Minibinder design against the TnsA endonuclease-like protein

The target was a TnsA endonuclease-like protein from the Rhizobium/Agrobacterium group.

Target sequence: MFLNNPLGTGPLRCESWFEAQCAVYLMSRRDVVDVSCQYGVEYAKGKFHYFDFRVVYKSGLVRLLAARPAQLDNHGKLLAKLELIRNHSLHLHADDCKIMTDELVTKAVFLRSAEILRARELKNNENCNCMQRLLSGMKETFKVCELLQEFADLGAARTAMWNLIDIGVLEHACSRPDYMTMTDISYLRQCA

Starting binder sequence: MSRAEREAEAFMAQLRRFFRWLIERARRRGNERALRELRRFAEENLPKDREEALELFSGLFGER

Computed backbone of the complex, before any changes:
Amino acid sequence: MFLNNPLGTGPLRCESWFEAQCAVYLMSRRDVVDVSCQYGVEYAKGKFHYFDFRVVYKSGLVRLLAARPAQLDNHGKLLAKLELIRNHSLHLHADDCKIMTDELVTKAVFLRSAEILRARELKNNENCNCMQRLLSGMKETFKVCELLQEFADLGAARTAMWNLIDIGVLEHACSRPDYMTMTDISYLRQCA
Amino acid sequence: MSRAEREAEAFMAQLRRFFRWLIERARRRGNERALRELRRFAEENLPKDREEALELFSGLFGER
Repeated sequence: MFLNNPLGTGPLRCESWFEAQCAVYLMSRRDVVDVSCQYGVEYAKGKFHYFDFRVVYKSGLVRLLAARPAQLDNHGKLLAKLELIRNHSLHLHADDCKIMTDELVTKAVFLRSAEILRARELKNNENCNCMQRLLSGMKETFKVCELLQEFADLGAARTAMWNLIDIGVLEHACSRPDYMTMTDISYLRQCA
Repeated sequence: MSRAEREAEAFMAQLRRFFRWLIERARRRGNERALRELRRFAEENLPKDREEALELFSGLFGER
């Protein structure tokens, strides 16, 4: 049975949790303007492959994506099928096609994406403005808890923090932000 | 508390916020299919804390 949330980031009809994580990641990207699921492409007469996603970027690039964890044994067959698609019908549908793995969409990347999507829906401009005023008096690098403690409503503060991370005002200041979950003692950095 | 424990707590807190948000949207729209799929999805695919996932669904579905 096929379930879509017609209003955006709700649960997608996915065969796996990884596909859902990839969908959350793609929808959170500010360089992405459209995402479609289960996009079918003919690669030989009467033979179809269904990509998990078709993505349109702000640049105008169109990409077909297969979501597969790196540990699945059938990547070799999928890679061969992608080559058939590139040589047959890809140009009718997109500029390229790729496999998206959990080397890109890690747990940390997924969690950041989920917080961004939630924060976009809950955005409060006054709280964001208040937080930006506070940042002008803070060091370039500081702990998450040092920012959040300035607000009476911790939930509203977290939402505003993620709004500012989303637009690039703040970033997770660590050596490997795509592999490290942000905590209250993690560092944030102000971006110019 | 250790670094690993802080990261696990932060991970679970972030997942809880995400699923609570999805459930509240589905409930506001009266979408019973989405609610069933969210329960099933959480039970099948949240391997680290099944009890916390169940508590989230119970609290949001009026089990209190």

All structures and binding outcomes here were predicted by computation, and none was measured in an experiment.

The first candidate combined R17K and F41S. In the starting design, the initial reference, binder Arg17 formed a salt bridge with target Glu115, and binder Phe41 lay against target Trp17. Benchmarked against the reference, the candidate ranked lower for predicted binding. It could not be placed reliably on the target. Lysine keeps the positive charge, so losing the ring at position 41 was the likelier cause.

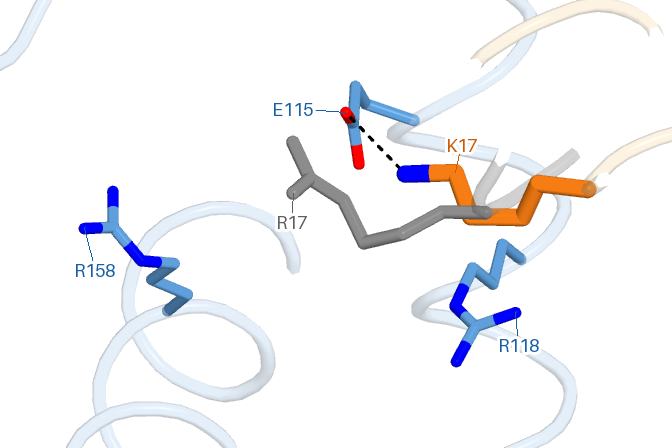
R17K beside target Glu115, Arg118 and Arg158, with the old side chain gray, the new one orange and target residues blue. The close-ups each come from a single predicted structure, whose polar contacts are dashed; only those that persist from model to model count as bonds in the text.

The next changes were S2T, at a loop position with no steady target contact, and F41M, replacing the second-helix ring that met target Trp17. The modelled hold on the target became far tighter, and this candidate became the reference. Binder Met41 touched both target Trp17 and Met1, while binder Glu7 gained a hydrogen bond to the backbone of target Thr181. Thr2 stayed off the interface, suggesting that the flexible methionine mattered more, though neither change was tested alone.

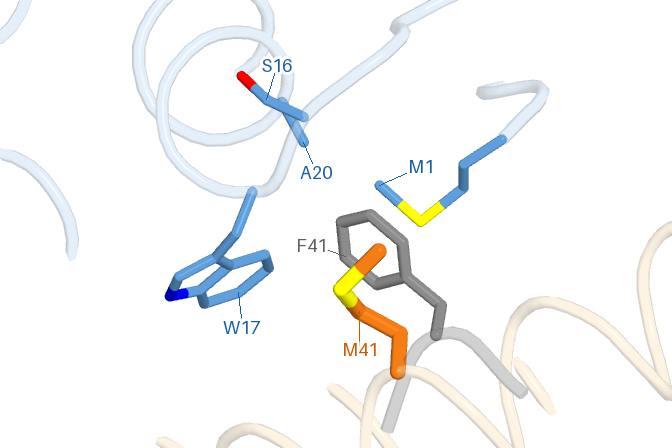
F41M with target Met1, Ser16, Trp17 and Ala20.

W21R came with N45A. Binder Trp21 rested on target Leu117, Arg118 and Glu121 and hydrogen-bonded to the glutamate; binder Asn45 touched target Trp17. The candidate was predicted to perform far worse than the reference, and its position was uncertain. Arginine may have been a poor substitute for a broad ring beside the positive Arg118, although N45A could have contributed.

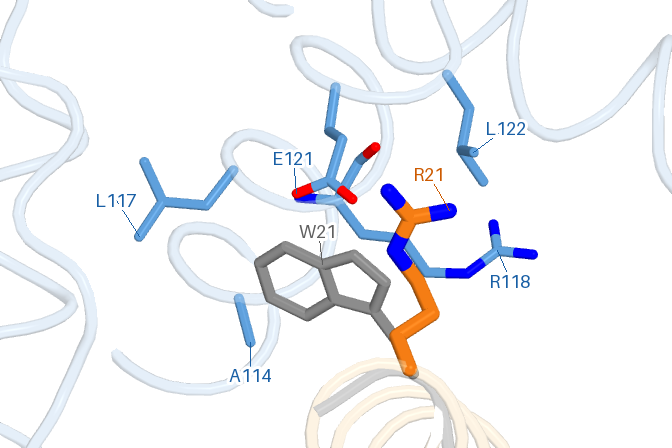
W21R laid onto the earlier pose, near target Leu117, Arg118 and Glu121.

R17W replaced the binder arginine that paired with target Glu115 and sat near target Arg118 and Arg158. The change was expected to make binding far weaker. No dependable binding arrangement emerged. Tryptophan cannot form the salt bridge, and its bulk probably suited this charged patch poorly.

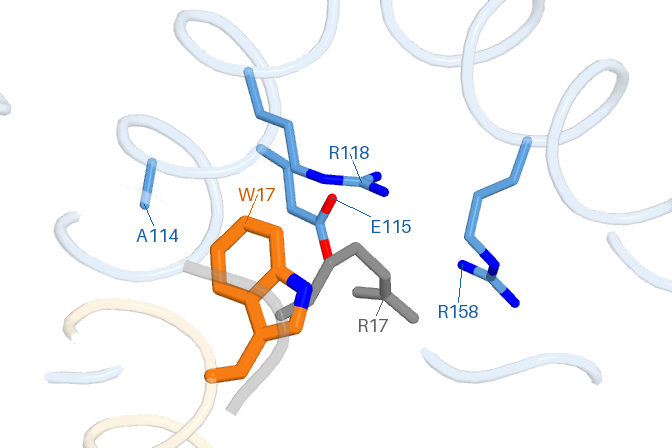
R17W with target Glu115, Arg118 and Arg158.

F18M altered a first-helix residue nestled among target Trp17, Val24, Phe110 and Ala114. The predicted strength of binding shrank sharply, and the model could not settle on a placement. Methionine is also hydrophobic, so this pocket appeared to need the size and flat shape of the ring.

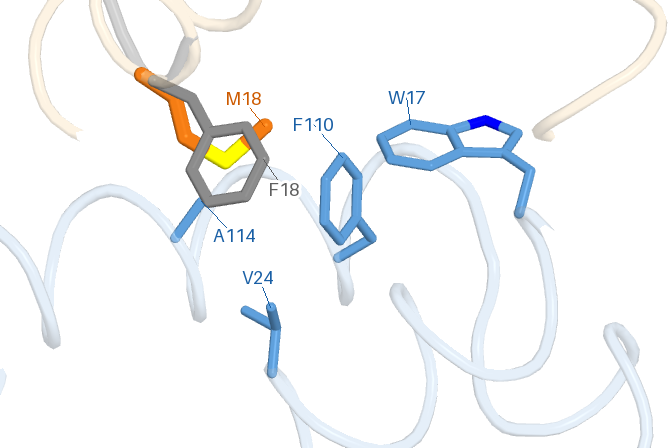
F18M laid onto the earlier pose, among target Trp17, Val24, Phe110 and Ala114.

Another candidate paired W21R with M41L. Binder Trp21 covered target Leu117, Arg118 and Glu121, and binder Met41 met target Met1 and Trp17. The computed outcome was a large loss of binding, with no trustworthy pose. Both W21R candidates had now fared badly, which implicated the missing tryptophan and left the effect of Leu41 unknown.

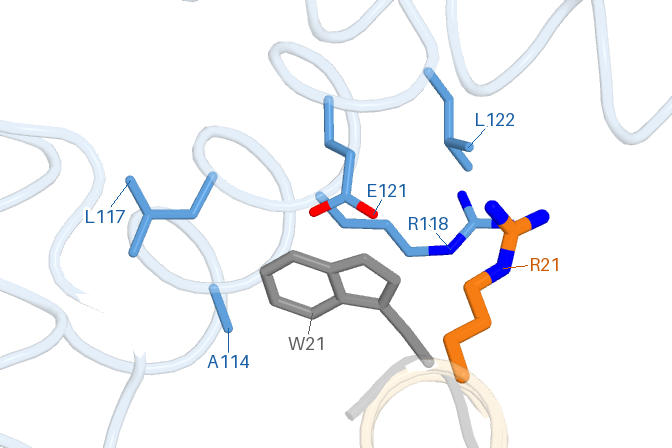
W21R laid onto the earlier pose, near target Ala114, Leu117, Arg118 and Glu121.

L56Y changed a third-helix residue that only grazed target Lys107. It ranked below the reference for predicted binding. Binder Tyr56 lay against target Tyr179 and hydrogen-bonded to its backbone, and new polar contacts appeared elsewhere. However, binder Arg6 lost target Ile185 and binder Glu7 lost target Thr181. The larger ring may have shifted the binder, sacrificing more useful contacts than it added.

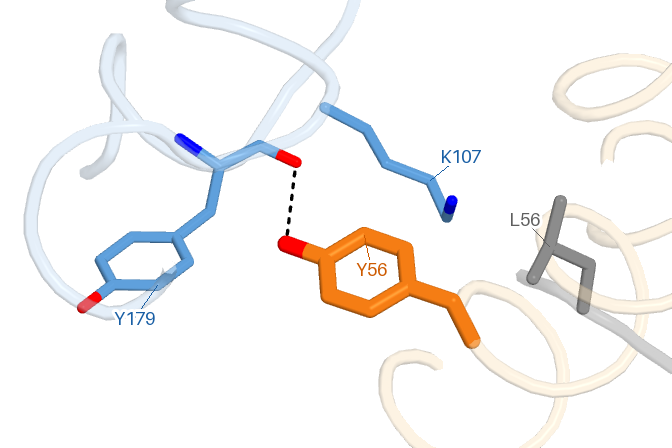
L56Y with target Lys107 and Tyr179, the old binder laid onto the new pose.

E7L and A10L both faced the target's C-terminal loop, where binder Glu7 bonded to the Thr181 backbone and binder Ala10 touched Thr183. The modelled hold became far looser, and the binder had no well-defined position. Leucine at position 7 cannot make that hydrogen bond, and at position 10 it may have crowded the loop; the two effects were not separated.

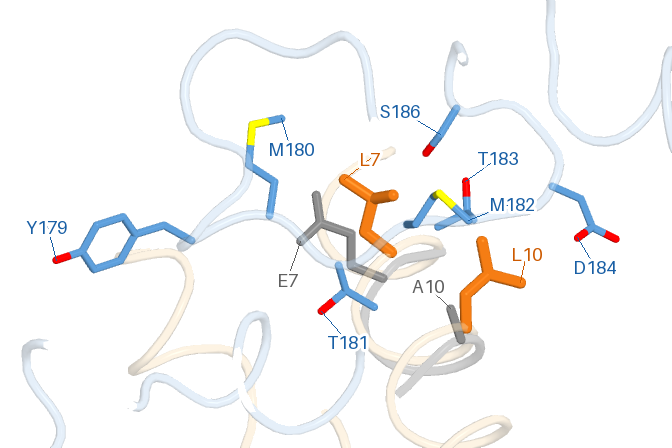
E7L and A10L laid onto the earlier pose, beside the target loop containing Thr181 and Thr183.

N45H replaced the second-helix asparagine touching target Trp17. The candidate was predicted to perform better than the reference and took its place. Binder His45 kept the same partner, so the gain plausibly came from a ring fitting the tryptophan better than an amide did.

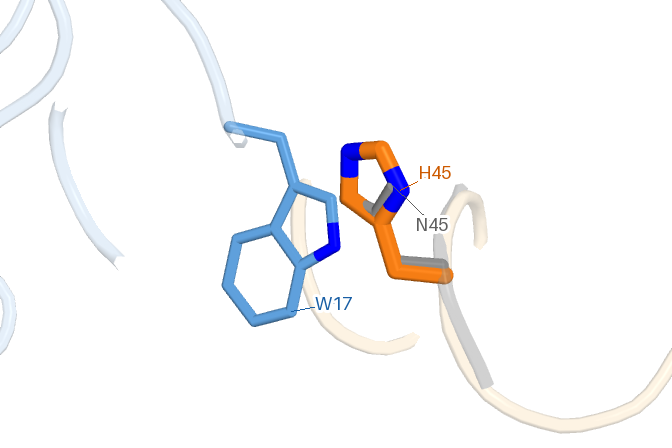
N45H beside target Trp17.

F11A was tried with A34I. Binder Phe11 pressed against target Lys107 and Leu111, while binder Ala34 had no lasting target contact. The pair was expected to make binding tighter, and both changes entered the reference. Ala11 only brushed the target, but binder Ile34 reached target Phe2. Binder Leu15 took over target Leu111 from binder Gln14, which now met target Glu115. The new hydrophobic contact, a better-seated first helix, or both could explain the gain.

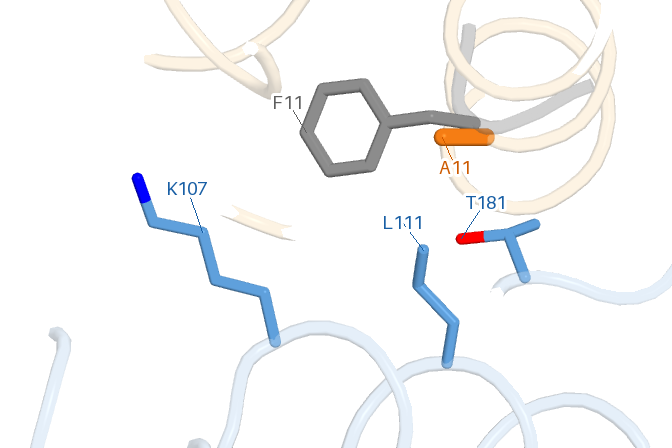
F11A with target Lys107, Leu111 and Thr181.

R6Y changed the binder arginine lying against target Ile185. The predicted strength of binding persisted, and the reference was retained. Tyr6 kept that contact, suggesting that either long side chain could cover the isoleucine. Elsewhere, binder Glu37 lost touch with target Phe2.

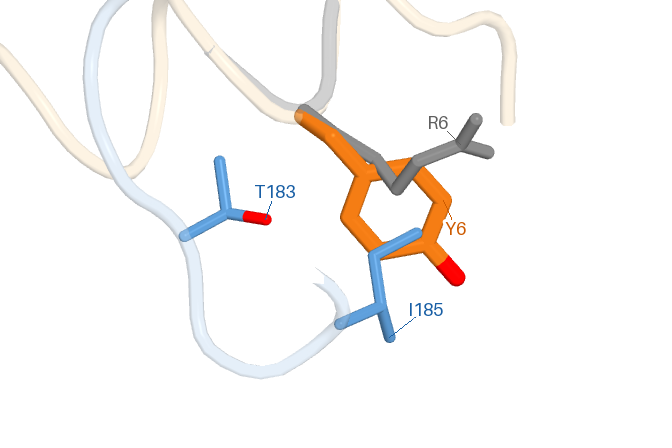
R6Y with target Thr183 and Ile185.

L38F enlarged a second-helix residue that just reached target Met1. The computed outcome was no real change in binding, so it was not kept. Binder Phe38 met target Phe2 and binder Gln14 regained target Leu111. Extra cover for Phe2 may have added little with binder Ile34 already there.

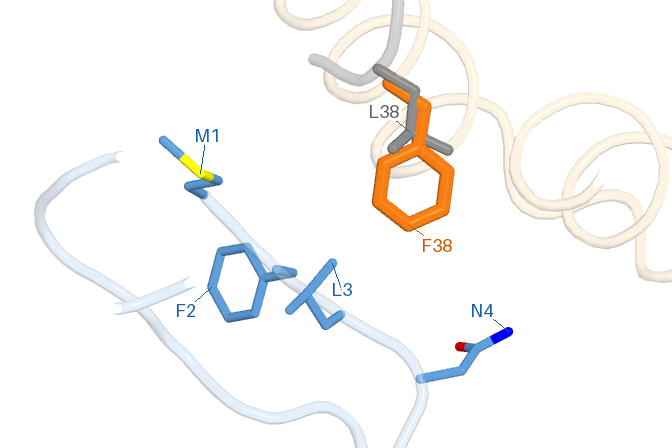
L38F with target Met1, Phe2, Leu3 and Asn4.

E7R came with L56F. Binder Glu7 hydrogen-bonded to the backbone of target Thr181, and the backbone of binder Leu56 bonded to target Lys107. The candidate ranked far below the reference for predicted binding. Phe56 kept its bond and leaned on Lys107, but Arg7 scarcely reached the target loop, and binder Leu15 lost target Trp17. Losing the Glu7 bond was a plausible cause, though a ring at position 56 had also fared poorly before.

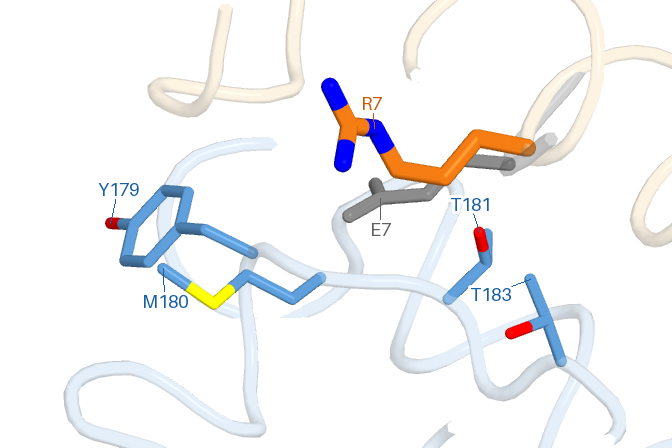
E7R with target Tyr179, Met180, Thr181 and Thr183.

R17N and L60Q replaced the binder's salt-bridge partner for target Glu115 and a loop leucine resting on target Lys107. The modelled hold became much looser. Gln60 still touched Lys107, whereas the short, neutral Asn17 lost Glu115 and only skimmed target Arg118. This pointed to the salt bridge, without clearing L60Q.

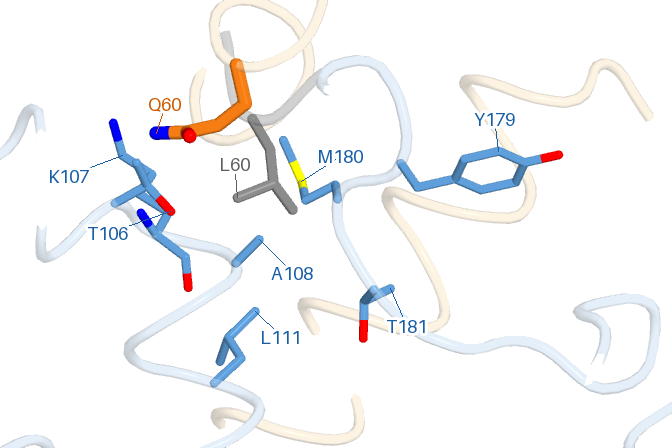
L60Q with nearby target residues including Lys107, Leu111 and Tyr179.

R20D reversed the charge of a first-helix residue with no steady target contact. It was predicted to perform on par with the reference and was not adopted. Asp20 also stayed clear of the target, which probably explained the tolerance.

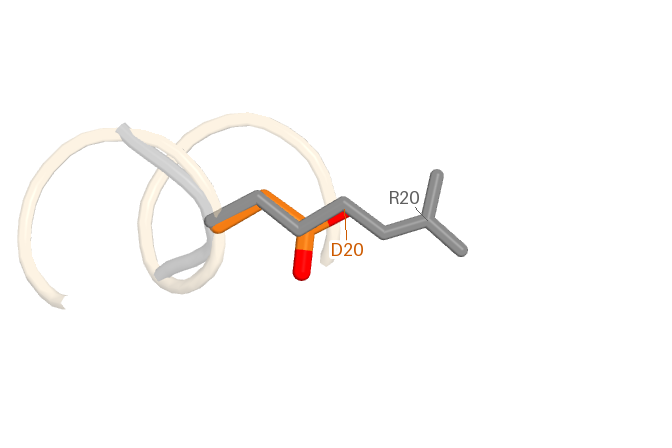
R20D, with no target residue close enough to be drawn.

R17K returned alongside R33K. Binder Arg17 paired with target Glu115, and binder Arg33 touched target Phe2. The changes were expected to make binding no different, and the reference stood. Lys33 let go of Phe2, but Lys17 preserved the salt bridge. Either long, positive side chain seemed adequate at position 17, supporting F41S as the likelier problem in the first candidate.

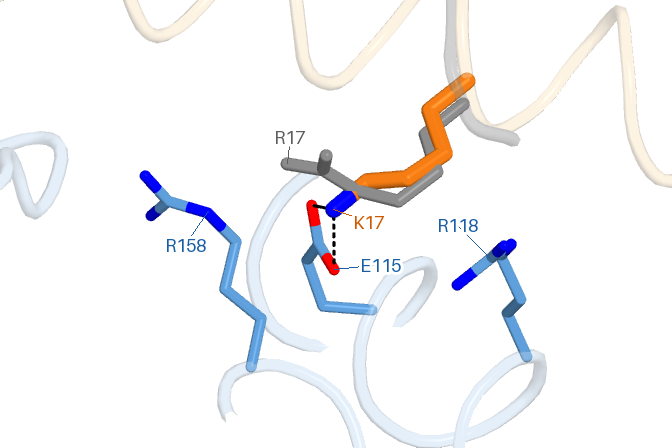
R17K with target Glu115, Arg118 and Arg158.

R6E was combined with F18L. Binder Arg6 lay on target Ile185, and binder Phe18 sat among target Val24, Phe110 and Ala114. The predicted strength of binding fell steeply, and no reliable placement was found. The loss echoed F18M, again suggesting a need for the ring, although R6E may have shared responsibility.

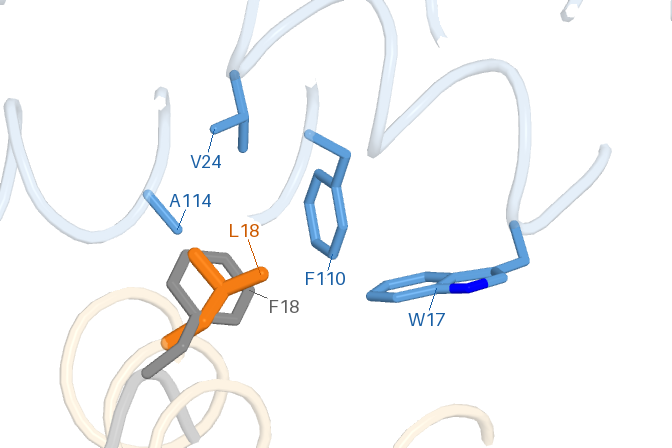
F18L laid onto the earlier pose, among target Trp17, Val24, Phe110 and Ala114.

R29T shortened a first-helix side chain that hydrogen-bonded to target Asn4. The computed outcome was essentially unchanged binding, and the change was not kept. Thr29 made no steady contact, so this bond appeared dispensable.

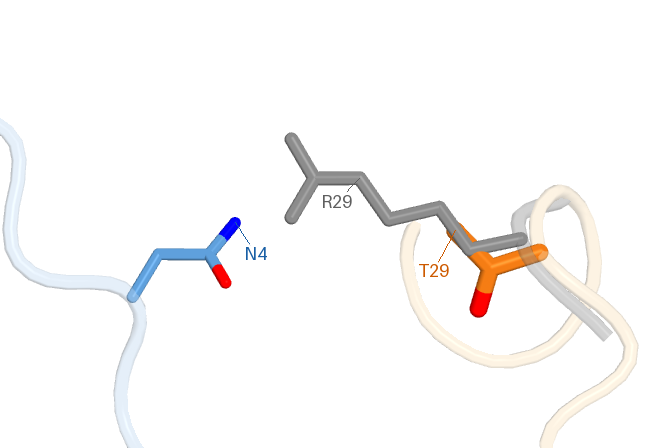
R29T with target Asn4.

The best design overall carried S2T, F11A, A34I, F41M and N45H. Its predicted binding was far better than that of the start, and its interface was modelled with confidence.

Final binder sequence: MTRAEREAEAAMAQLRRFFRWLIERARRRGNERILRELRRMAEEHLPKDREEALELFSGLFGER

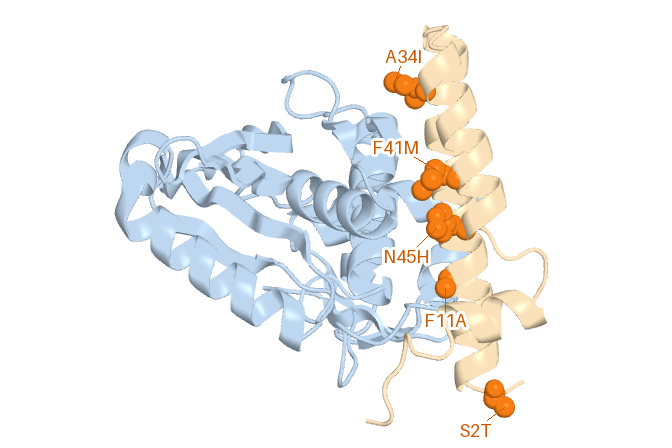
The final complex, with the target pale blue, the binder pale orange and side chains differing from the start as orange spheres.

The predictions favored a first helix anchored by two aromatic residues: binder Phe18 against target Val24, Phe110 and Ala114, and binder Trp21 across target Leu117, Arg118 and Glu121. They also favored arginine or lysine at binder position 17 to pair with target Glu115, and glutamate at position 7 to bond with the target Thr181 backbone. Around target Met1, Phe2 and Trp17, the preferred second helix offered hydrophobic Ile34, flexible Met41 and the His45 ring, though only His45 was tested alone. Binder position 11 did not need a large side chain, and positions 6, 20, 29, 33 and 38 each tolerated a substitution.

On the same predictions, the things to avoid were replacing either aromatic anchor, neutralizing position 17, giving up Glu7 and putting a bulky ring at position 56, with the caution that several of these were only tested alongside other changes.